User: A glutamate juts from the edge of a mostly hydrophobic patch on this target, a tetratricopeptide repeat protein from Aquabacterium sp., possibly just one domain of it. How does this 79-residue minibinder meet that site?

Target sequence: MSEIEQGAQEVLRVPLWVKAMVAVGGVLFVLQLPGFQTSLTDAVDKSRAQTAFDRADFAQAITLYAGLHAKYPEELSFTRKLGFAYYQSGQYPAALQTFDQLVGKTMSKDEVNKIEAAVADMAKKLNLDSK

Starting binder: SSAMELLTPILRILLAALAEIQEAKEAGEPISEETERTERTLLRMAIKIQRKILRNMANGDDDDDEDNLQFLADVFASA

Here is the predicted structure of the unmutated complex.
């Protein structure tokens, strides 16, 4: 092959490291998009909220689920989790207010019964305190 | 039923009153013994009404208007 032909092939070929840099740049560009950044933050907050709830750290669970609920009021799972976190922390007015937002929404009978059981437990605890 | 439609507005009035008391507590206002008794009464009433609403949702059945009105009368009479 002539020296000119070898040089032309070399100029026309895209080196592997350039392809890698374009791919990395594309990923970094996507990571900077506001919609992707919001989705990543929400996924982290959801995971942290569930972990806090499972560990009975209801103060942190309330903080995280309240933020998620404010951003996505139509997502009933955040509303339910927030209500249960208020209930478990003994903040009954806030729990009742949160559960009231679920009235008229489509939920399974099992989920409605779990909420009713929590509200019934509030009554039991208040009666014991009111002797 | 029209009596069933009263449960939610009444519950929300009770919850608004509880929120006012909570805001006063967070503002550091002194809370009288009478206000604390009122808060407990409002909580008991709100709990009874919310349980009724949730039971109606779970069962899909509504009591008739006379039964719902008697339920509300009993809730307020027990205050």
């Amino acid at each position: 092959m002539s020296e000119i032909e070898q040089g032309a092939q070399e100029v026309l070929r895209v080196p592997l490291w350039v392809k890698a840099m374009v791919a990395v740049g594309g990923v970094l560009f996507v990571l900077q998009l506001p919609g992707f950044q919001t989705s990543l933050t929400d996924a982290v907050d959801k995971s942290r909220a569930q972990t806090a709830f499972d560990r009975a750290d209801f103060a942190q669970a309330i903080t995280l689920y309240a933020g998620l609920h404010a951003k996505y009021p139509e997502e009933l799972s955040f509303t339910r989790k927030l209500g249960f976190a208020y209930y478990q922390s003994g903040q009954y007015p806030a729990a009742l207010q949160t559960f009231d937002q679920l009235v008229g929404k489509t939920m399974s009978k099992d989920e409605v019964n779990k909420i009713e059981a929590a509200v019934a437990d509030m009554a039991k605890k208040l009666n014991l305190d009111s002797k | 039923s029209s009596a069933m439609e009263l449960l939610t507005p009444i519950l929300r009035i009770l919850l608004a009153a509880l929120a006012e008391i909570q805001e006063a507590k967070e503002a550091g206002e002194p809370i009288s013994e009478e206000t604390e008794r009122t808060e407990r009464t409002l909580l008991r009433m709100a709990i009874k009404i919310q349980r009724k609403i949730l039971r109606n949702m779970a069962n899909g059945d509504d009591d008739d208007d006379e039964d719902n009105l008697q339920f509300l009368a009993d809730v307020f009479a027990s205050a």

Model: The structures and binding effects here are all computed, and nothing is measured. That glutamate is target E116, which forms salt bridges with R51 and R55 on the binder's second helix. Along the same helix, L43, I47, Q50, I53, L54, M57 and A58 cover a target surface that includes P93, L96, V103, V112 and V119. From the first helix, R12 pairs with target D100, L15 lies against target L96 and D100, and L18 meets target P93. Throughout, residues numbered above 79 are the target's and the rest are the binder's.

User: What does E39D/M57E do?

Model: Predicted affinity falls sharply. Binder E39 has no steady contact with the target, whereas M57 rests on target V103 and V112, and the variant cannot be placed with confidence. A charge beside the valines is a plausible cause, though this pair cannot separate the substitutions.

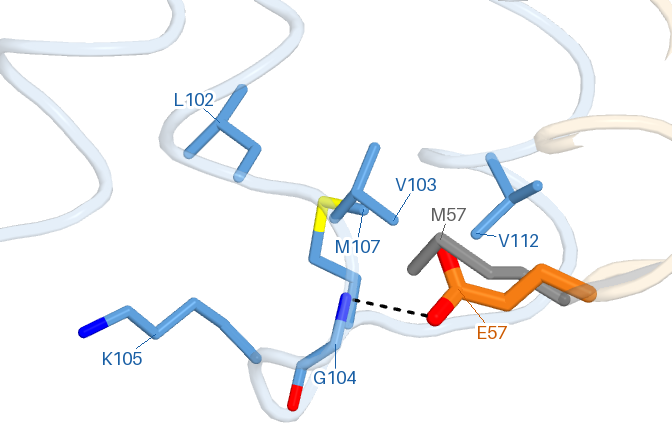
M57E is shown near target V103 and V112, with the old side chain gray, the new one orange and target residues blue. Only one of the repeated predictions is pictured each time, with dashes for its possible hydrogen bonds; the text goes by what most predictions agree on, which may be fewer bonds.

User: And M57E alone?

Model: It is predicted to be strongly deleterious, again with no reliable binding arrangement, so it does the damage without E39D. Methionine can mold itself against target V103 and V112, while a carboxylate there would probably give up water without gaining a polar partner.

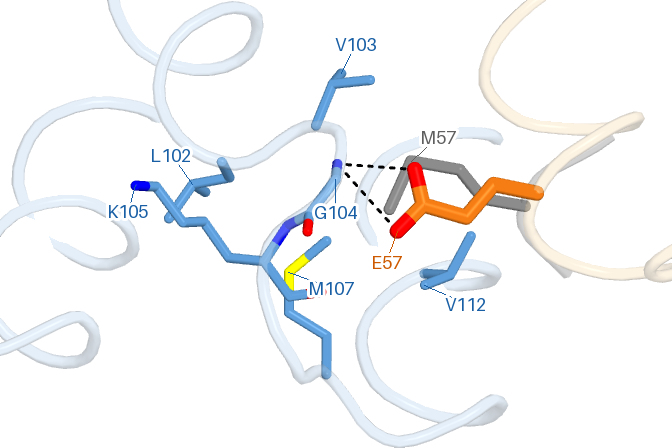
M57E appears beside target V103, M107 and V112.

User: What about L11E/L15Y, on the first helix?

Model: This variant is far less likely to bind, by the model. Binder L11 only grazes target D100, and L15 sits against L96 and D100. No dependable complex emerges. Glutamate could repel the aspartate and tyrosine could crowd the site, but neither effect is isolated.

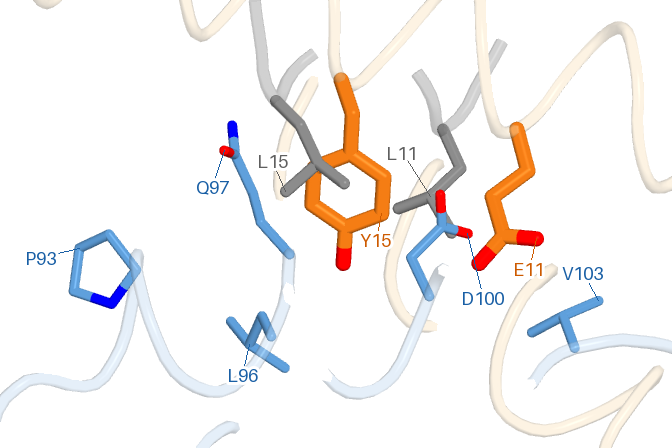
L11E/L15Y is drawn with target L96, Q97 and D100.

User: How does L43T fare?

Model: Predicted affinity decreases greatly. L43 covers target Y92 and P93 at one end of the second helix's contact strip, and with threonine the binder's placement becomes uncertain. Shorter, more polar and less suited to a helix, threonine probably cannot cover those rings as leucine does.

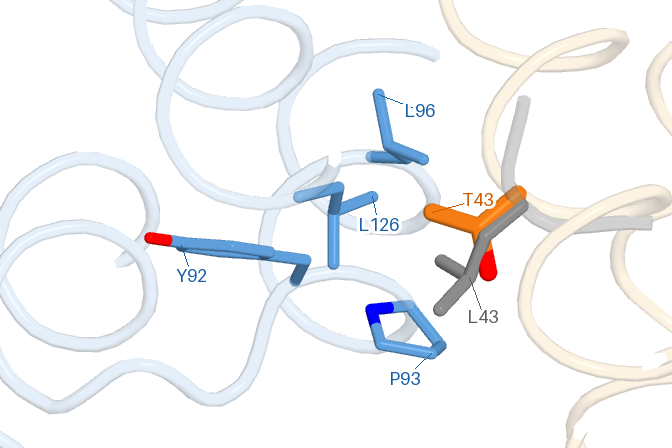
L43T is shown by target Y92, P93 and L96.

User: What happens with L11R?

Model: It is computed to be highly unfavorable. Arginine might seem a natural partner for nearby target D100, yet the variant has no convincing bound position. Leucine's faint contact with D100 does not explain so large a loss; it may help the binder's own helices fit together.

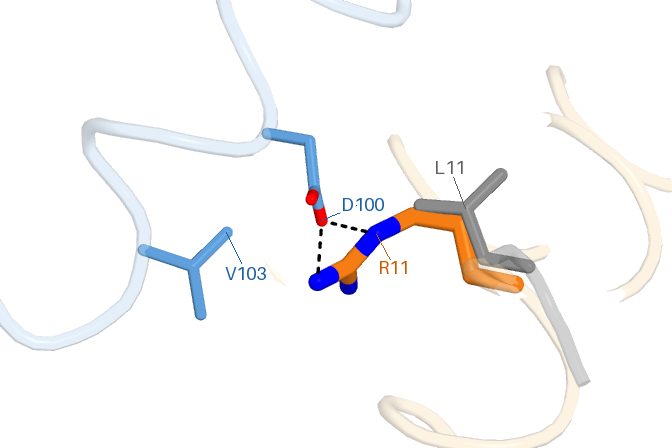
L11R appears with target D100 and V103.

User: And L15W?

Model: Predicted affinity falls. Tryptophan keeps leucine's contacts with target L96 and D100, reaches Q97 and hydrogen-bonds to D100. Elsewhere, binder R40 bonds to the backbone of target N127 and L43 reaches L128, but packing is lost between R12 and D100, L43 and P93, and I47 and V119. The large ring seems to gain local contacts at the expense of the wider fit.

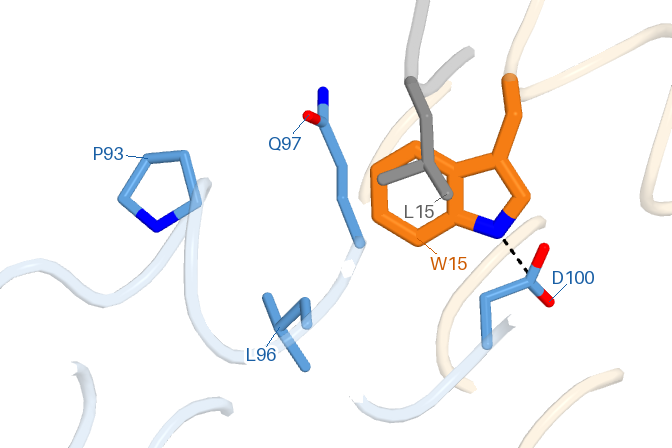
L15W is drawn among target P93, L96, Q97 and D100.

User: What does L15E give?

Model: By the model, it is much less likely to bind. Leucine's packing against target L96 and D100 gives way to an unresolved interface. Glutamate probably suits neither neighbor, since one is nonpolar and the other shares its charge.

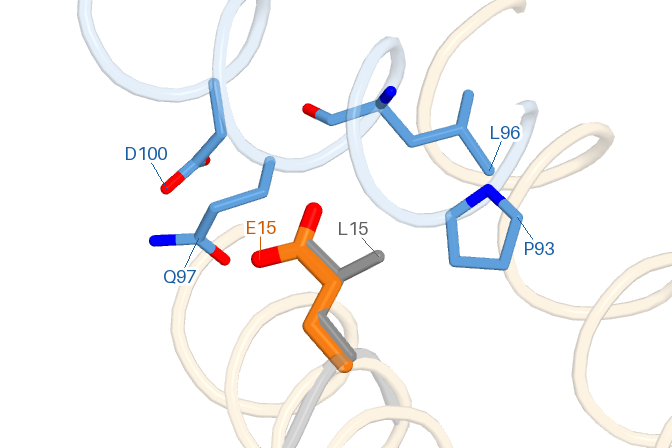
L15E is overlaid on the parent's pose near target L96 and D100.

User: How about R51S/L54R?

Model: The pair is predicted to be severely deleterious. In the parent sequence, R51 bridges to target E116 and lies across V119 and A120, while L54 nestles against V112, I115 and E116. The variant finds no trustworthy fit. Serine cannot make the salt bridge, and arginine brings charge into largely nonpolar packing, so either could be responsible.

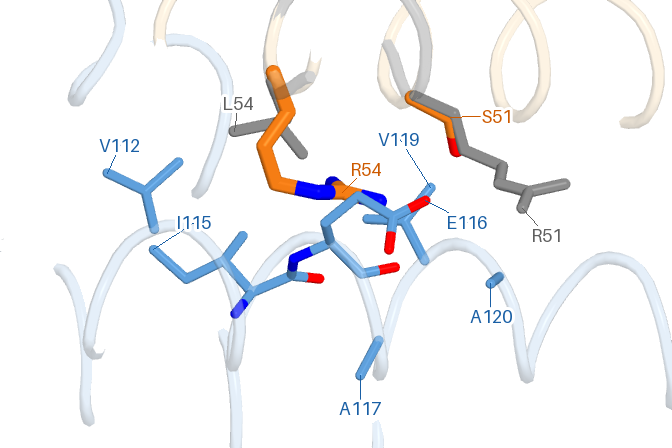
R51S/L54R is laid onto the parent's pose beside target V112, I115, E116 and V119.

User: What comes of L11F/A58G?

Model: Predicted affinity falls steeply. F11 settles against target L96 and D100, but G58 only brushes K109 and V112, where alanine's methyl group rests on V112. Binder R12 and L15 also lose their packing on D100, and I47 loses V119. The ring may displace its neighbors, or glycine may loosen the helix.

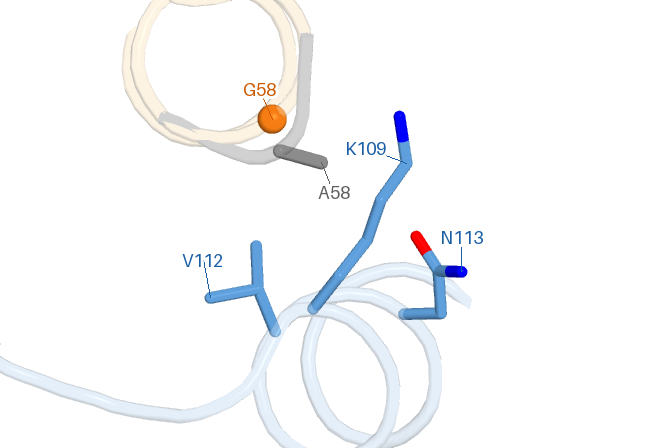
A58G is shown with target K109, V112 and N113.

User: And L11Y/L15E?

Model: This is computed to be very unfavorable. Both leucines near target D100 are replaced, and no clear binding mode remains. L15E alone already has such an effect, so little can be said about tyrosine except that it offers no rescue.

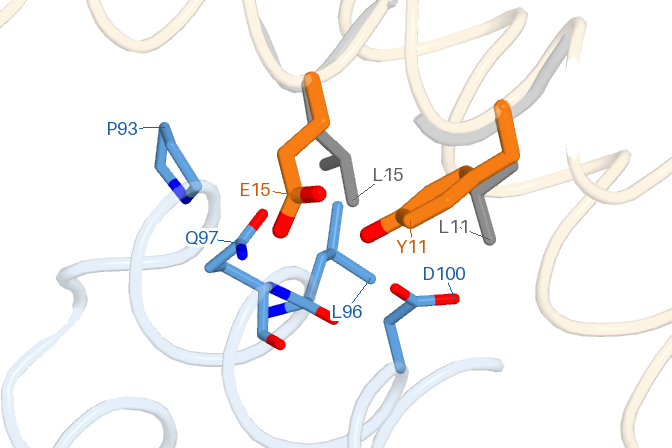
L11Y/L15E is superimposed on the parent's pose by target L96, Q97 and D100.

User: What is the effect of L18A/I47L?

Model: Predicted affinity decreases sharply. Binder L18 touches target P93, and I47 fits among L96, V119, M122 and A123. The variant cannot be reliably positioned, although both replacements are nonpolar. Size or branching probably matters, but the responsible position is unclear.

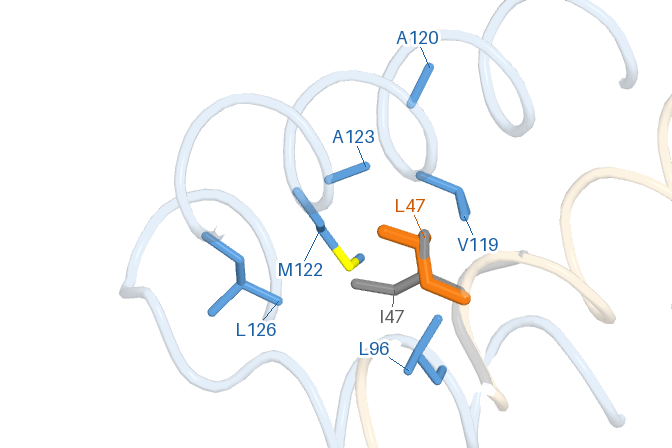
I47L is overlaid on the parent's pose among target L96, V119, M122 and A123.

User: How does A46Y/L54A compare?

Model: The model makes it far less likely to bind. Binder A46 just skims target L96, while L54 fills the space by V112, I115 and E116. With no credible complex to inspect, both crowding by tyrosine and a hollow left by alanine remain possible.

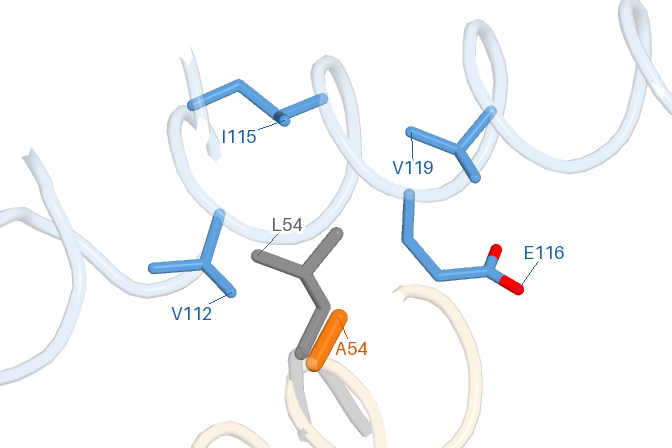
L54A is placed on the parent's pose near target V112, I115 and E116.

User: What about L15M?

Model: It is predicted to be strongly deleterious. Methionine is hydrophobic like the leucine lying on target L96 and D100, yet the binder loses its well-defined placement. Taken with tryptophan and glutamate, this suggests that leucine's compact, branched shape matters here.

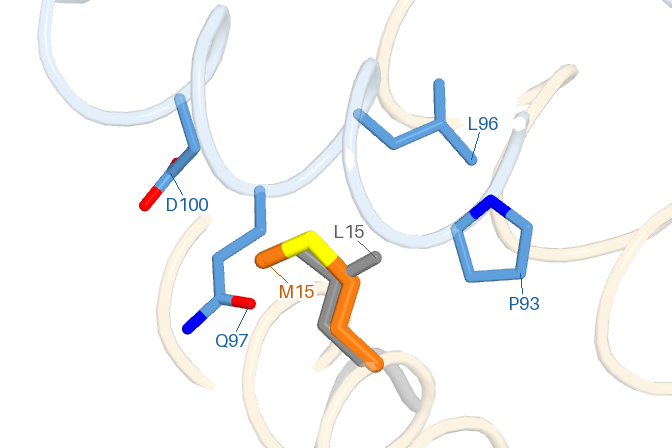
L15M appears beside target P93, L96, Q97 and D100.

User: And E23R?

Model: Predicted affinity rises, and this variant becomes the parent sequence. Neither glutamate nor arginine at this first-helix position makes a lasting contact with the target, so contacts do not explain the gain. The charge reversal might alter longer-range electrostatics or interactions within the binder.

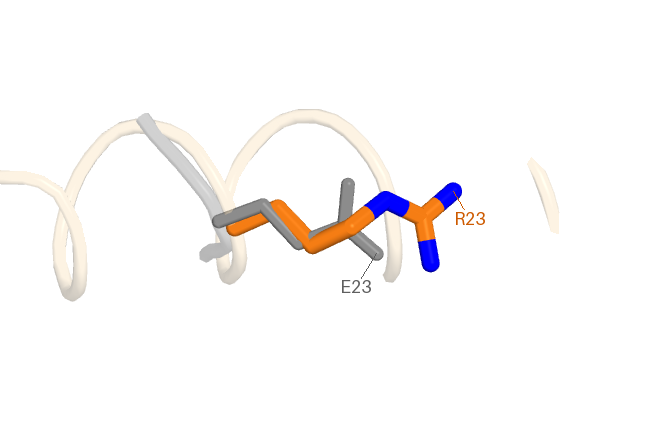
E23R is shown with no target residue near enough to draw.

User: What does R51V do in that background?

Model: It is predicted to be about neutral and is not carried forward. Valine gives up the salt bridge to target E116 but lies against E116, V119 and A120, and binder L54 gains contact with V119. Nonpolar packing apparently can make up for this charge pair.

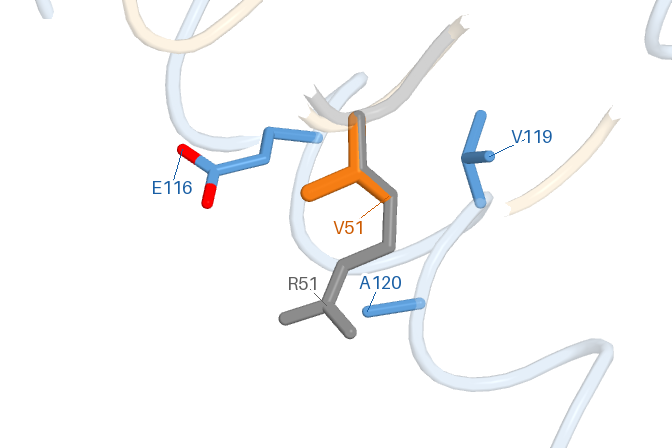
R51V is drawn with target E116, V119 and A120.

User: How about A46S/Q50L?

Model: The pair is computed to be favorable and joins E23R in the parent sequence. S46 skims target L96 just as alanine does. L50 keeps glutamine's contact with target V119 but loses its packing on L96 and its hydrogen bond to that residue's backbone, and the binder shifts on the target. Leucine may suit these nonpolar surroundings better than an amide, though neither substitution can be credited alone.

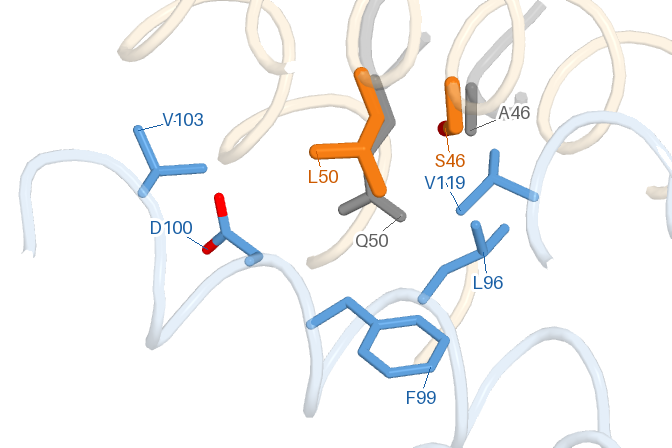
A46S/Q50L appears near target L96, F99 and V119.

User: What happens with I47V/M57L?

Model: Predicted affinity decreases. V47 retains target L96, V119, M122 and A123, but L57 loses methionine's contact with V103 and hardly reaches V112. The binder moves, adding packing of L43 on target Y92 and R51 on E116. Leucine's shorter reach may be the cost, although the smaller valine could also fill its site less well.

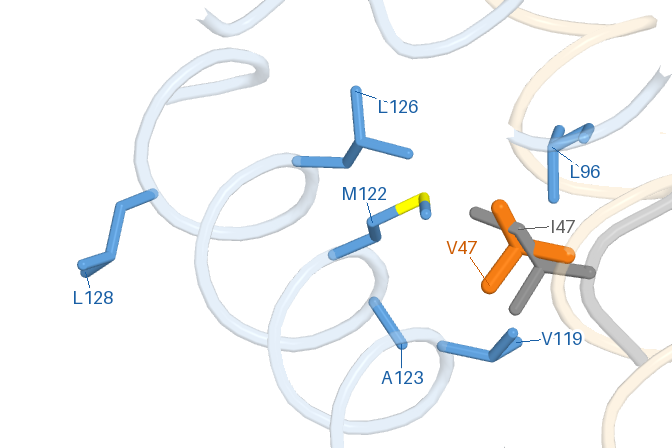
I47V is shown among target L96, V119, M122 and A123.

User: And R55K?

Model: This variant is less likely to bind, by the model. Lysine still touches target E116, but the salt bridge disappears and the binder repositions. Since the charge is unchanged, arginine's longer reach and broad hydrogen-bonding tip probably make the difference.

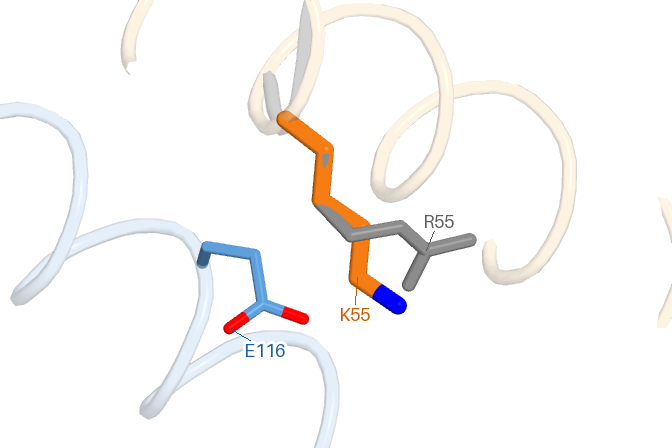
R55K is drawn beside target E116.

User: What does L15S/L54K give?

Model: Predicted affinity falls a long way. In the current parent sequence, L15 lies against target L96, Q97 and D100, with its backbone hydrogen-bonded to Q97, and L54 meets V112, I115 and E116. The variant has no assured place on the target. Each substitution puts a polar group where a leucine packs, and either could be costly.

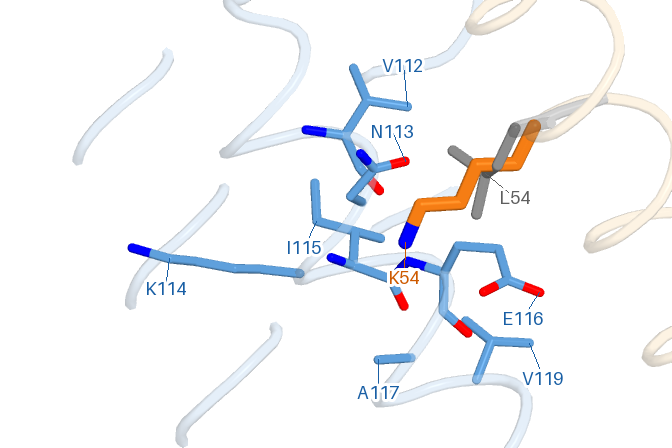
L54K is laid onto the parent's pose by target V112, I115 and E116.

User: Which design comes out best, and what does this target want from a binder?

Model: The best carries E23R/A46S/Q50L. It is far more likely to bind than the starting design, by the model, and its interface is predicted with confidence.

Final binder: SSAMELLTPILRILLAALAEIQRAKEAGEPISEETERTERTLLRMSIKILRKILRNMANGDDDDDEDNLQFLADVFASA

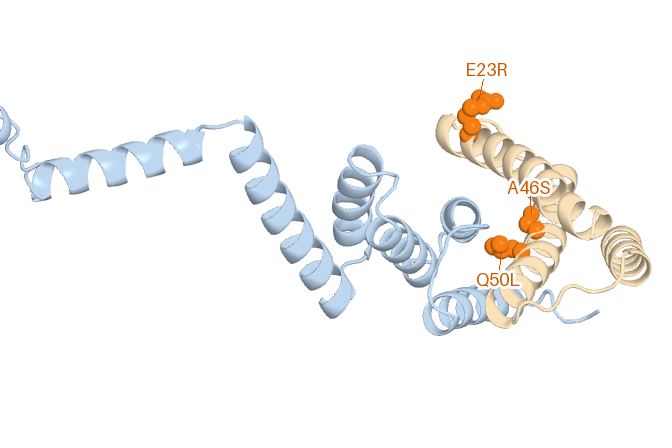
The whole final complex is shown with the target pale blue, the binder pale orange and side chains that differ from the start as orange spheres.

The predictions favor a closely fitted hydrophobic strip on the binder's second helix: L43 on target P93, I47 among L96, V119, M122 and A123, L50 on V119, L54 by V112 and I115, and I53, M57 and A58 over V103 and V112. Single substitutions support leucine at 43 and methionine at 57, while the evidence at 47, 50, 54 and 58 comes only from pairs. On the first helix, leucine is preferred at both 11 and 15.

Around this strip, binder arginines meet the target's acids, R12 at D100 and R51 and R55 at E116. Position 55 favors arginine over lysine, whereas 51 tolerates valine. Arginine is also favored at 23, away from direct contact. The predictions argue against acidic residues at 15 or 57, arginine at 11, threonine at 43 and added bulk at 15, and they warn that even a conservative substitution such as L15M can cost a great deal of predicted affinity.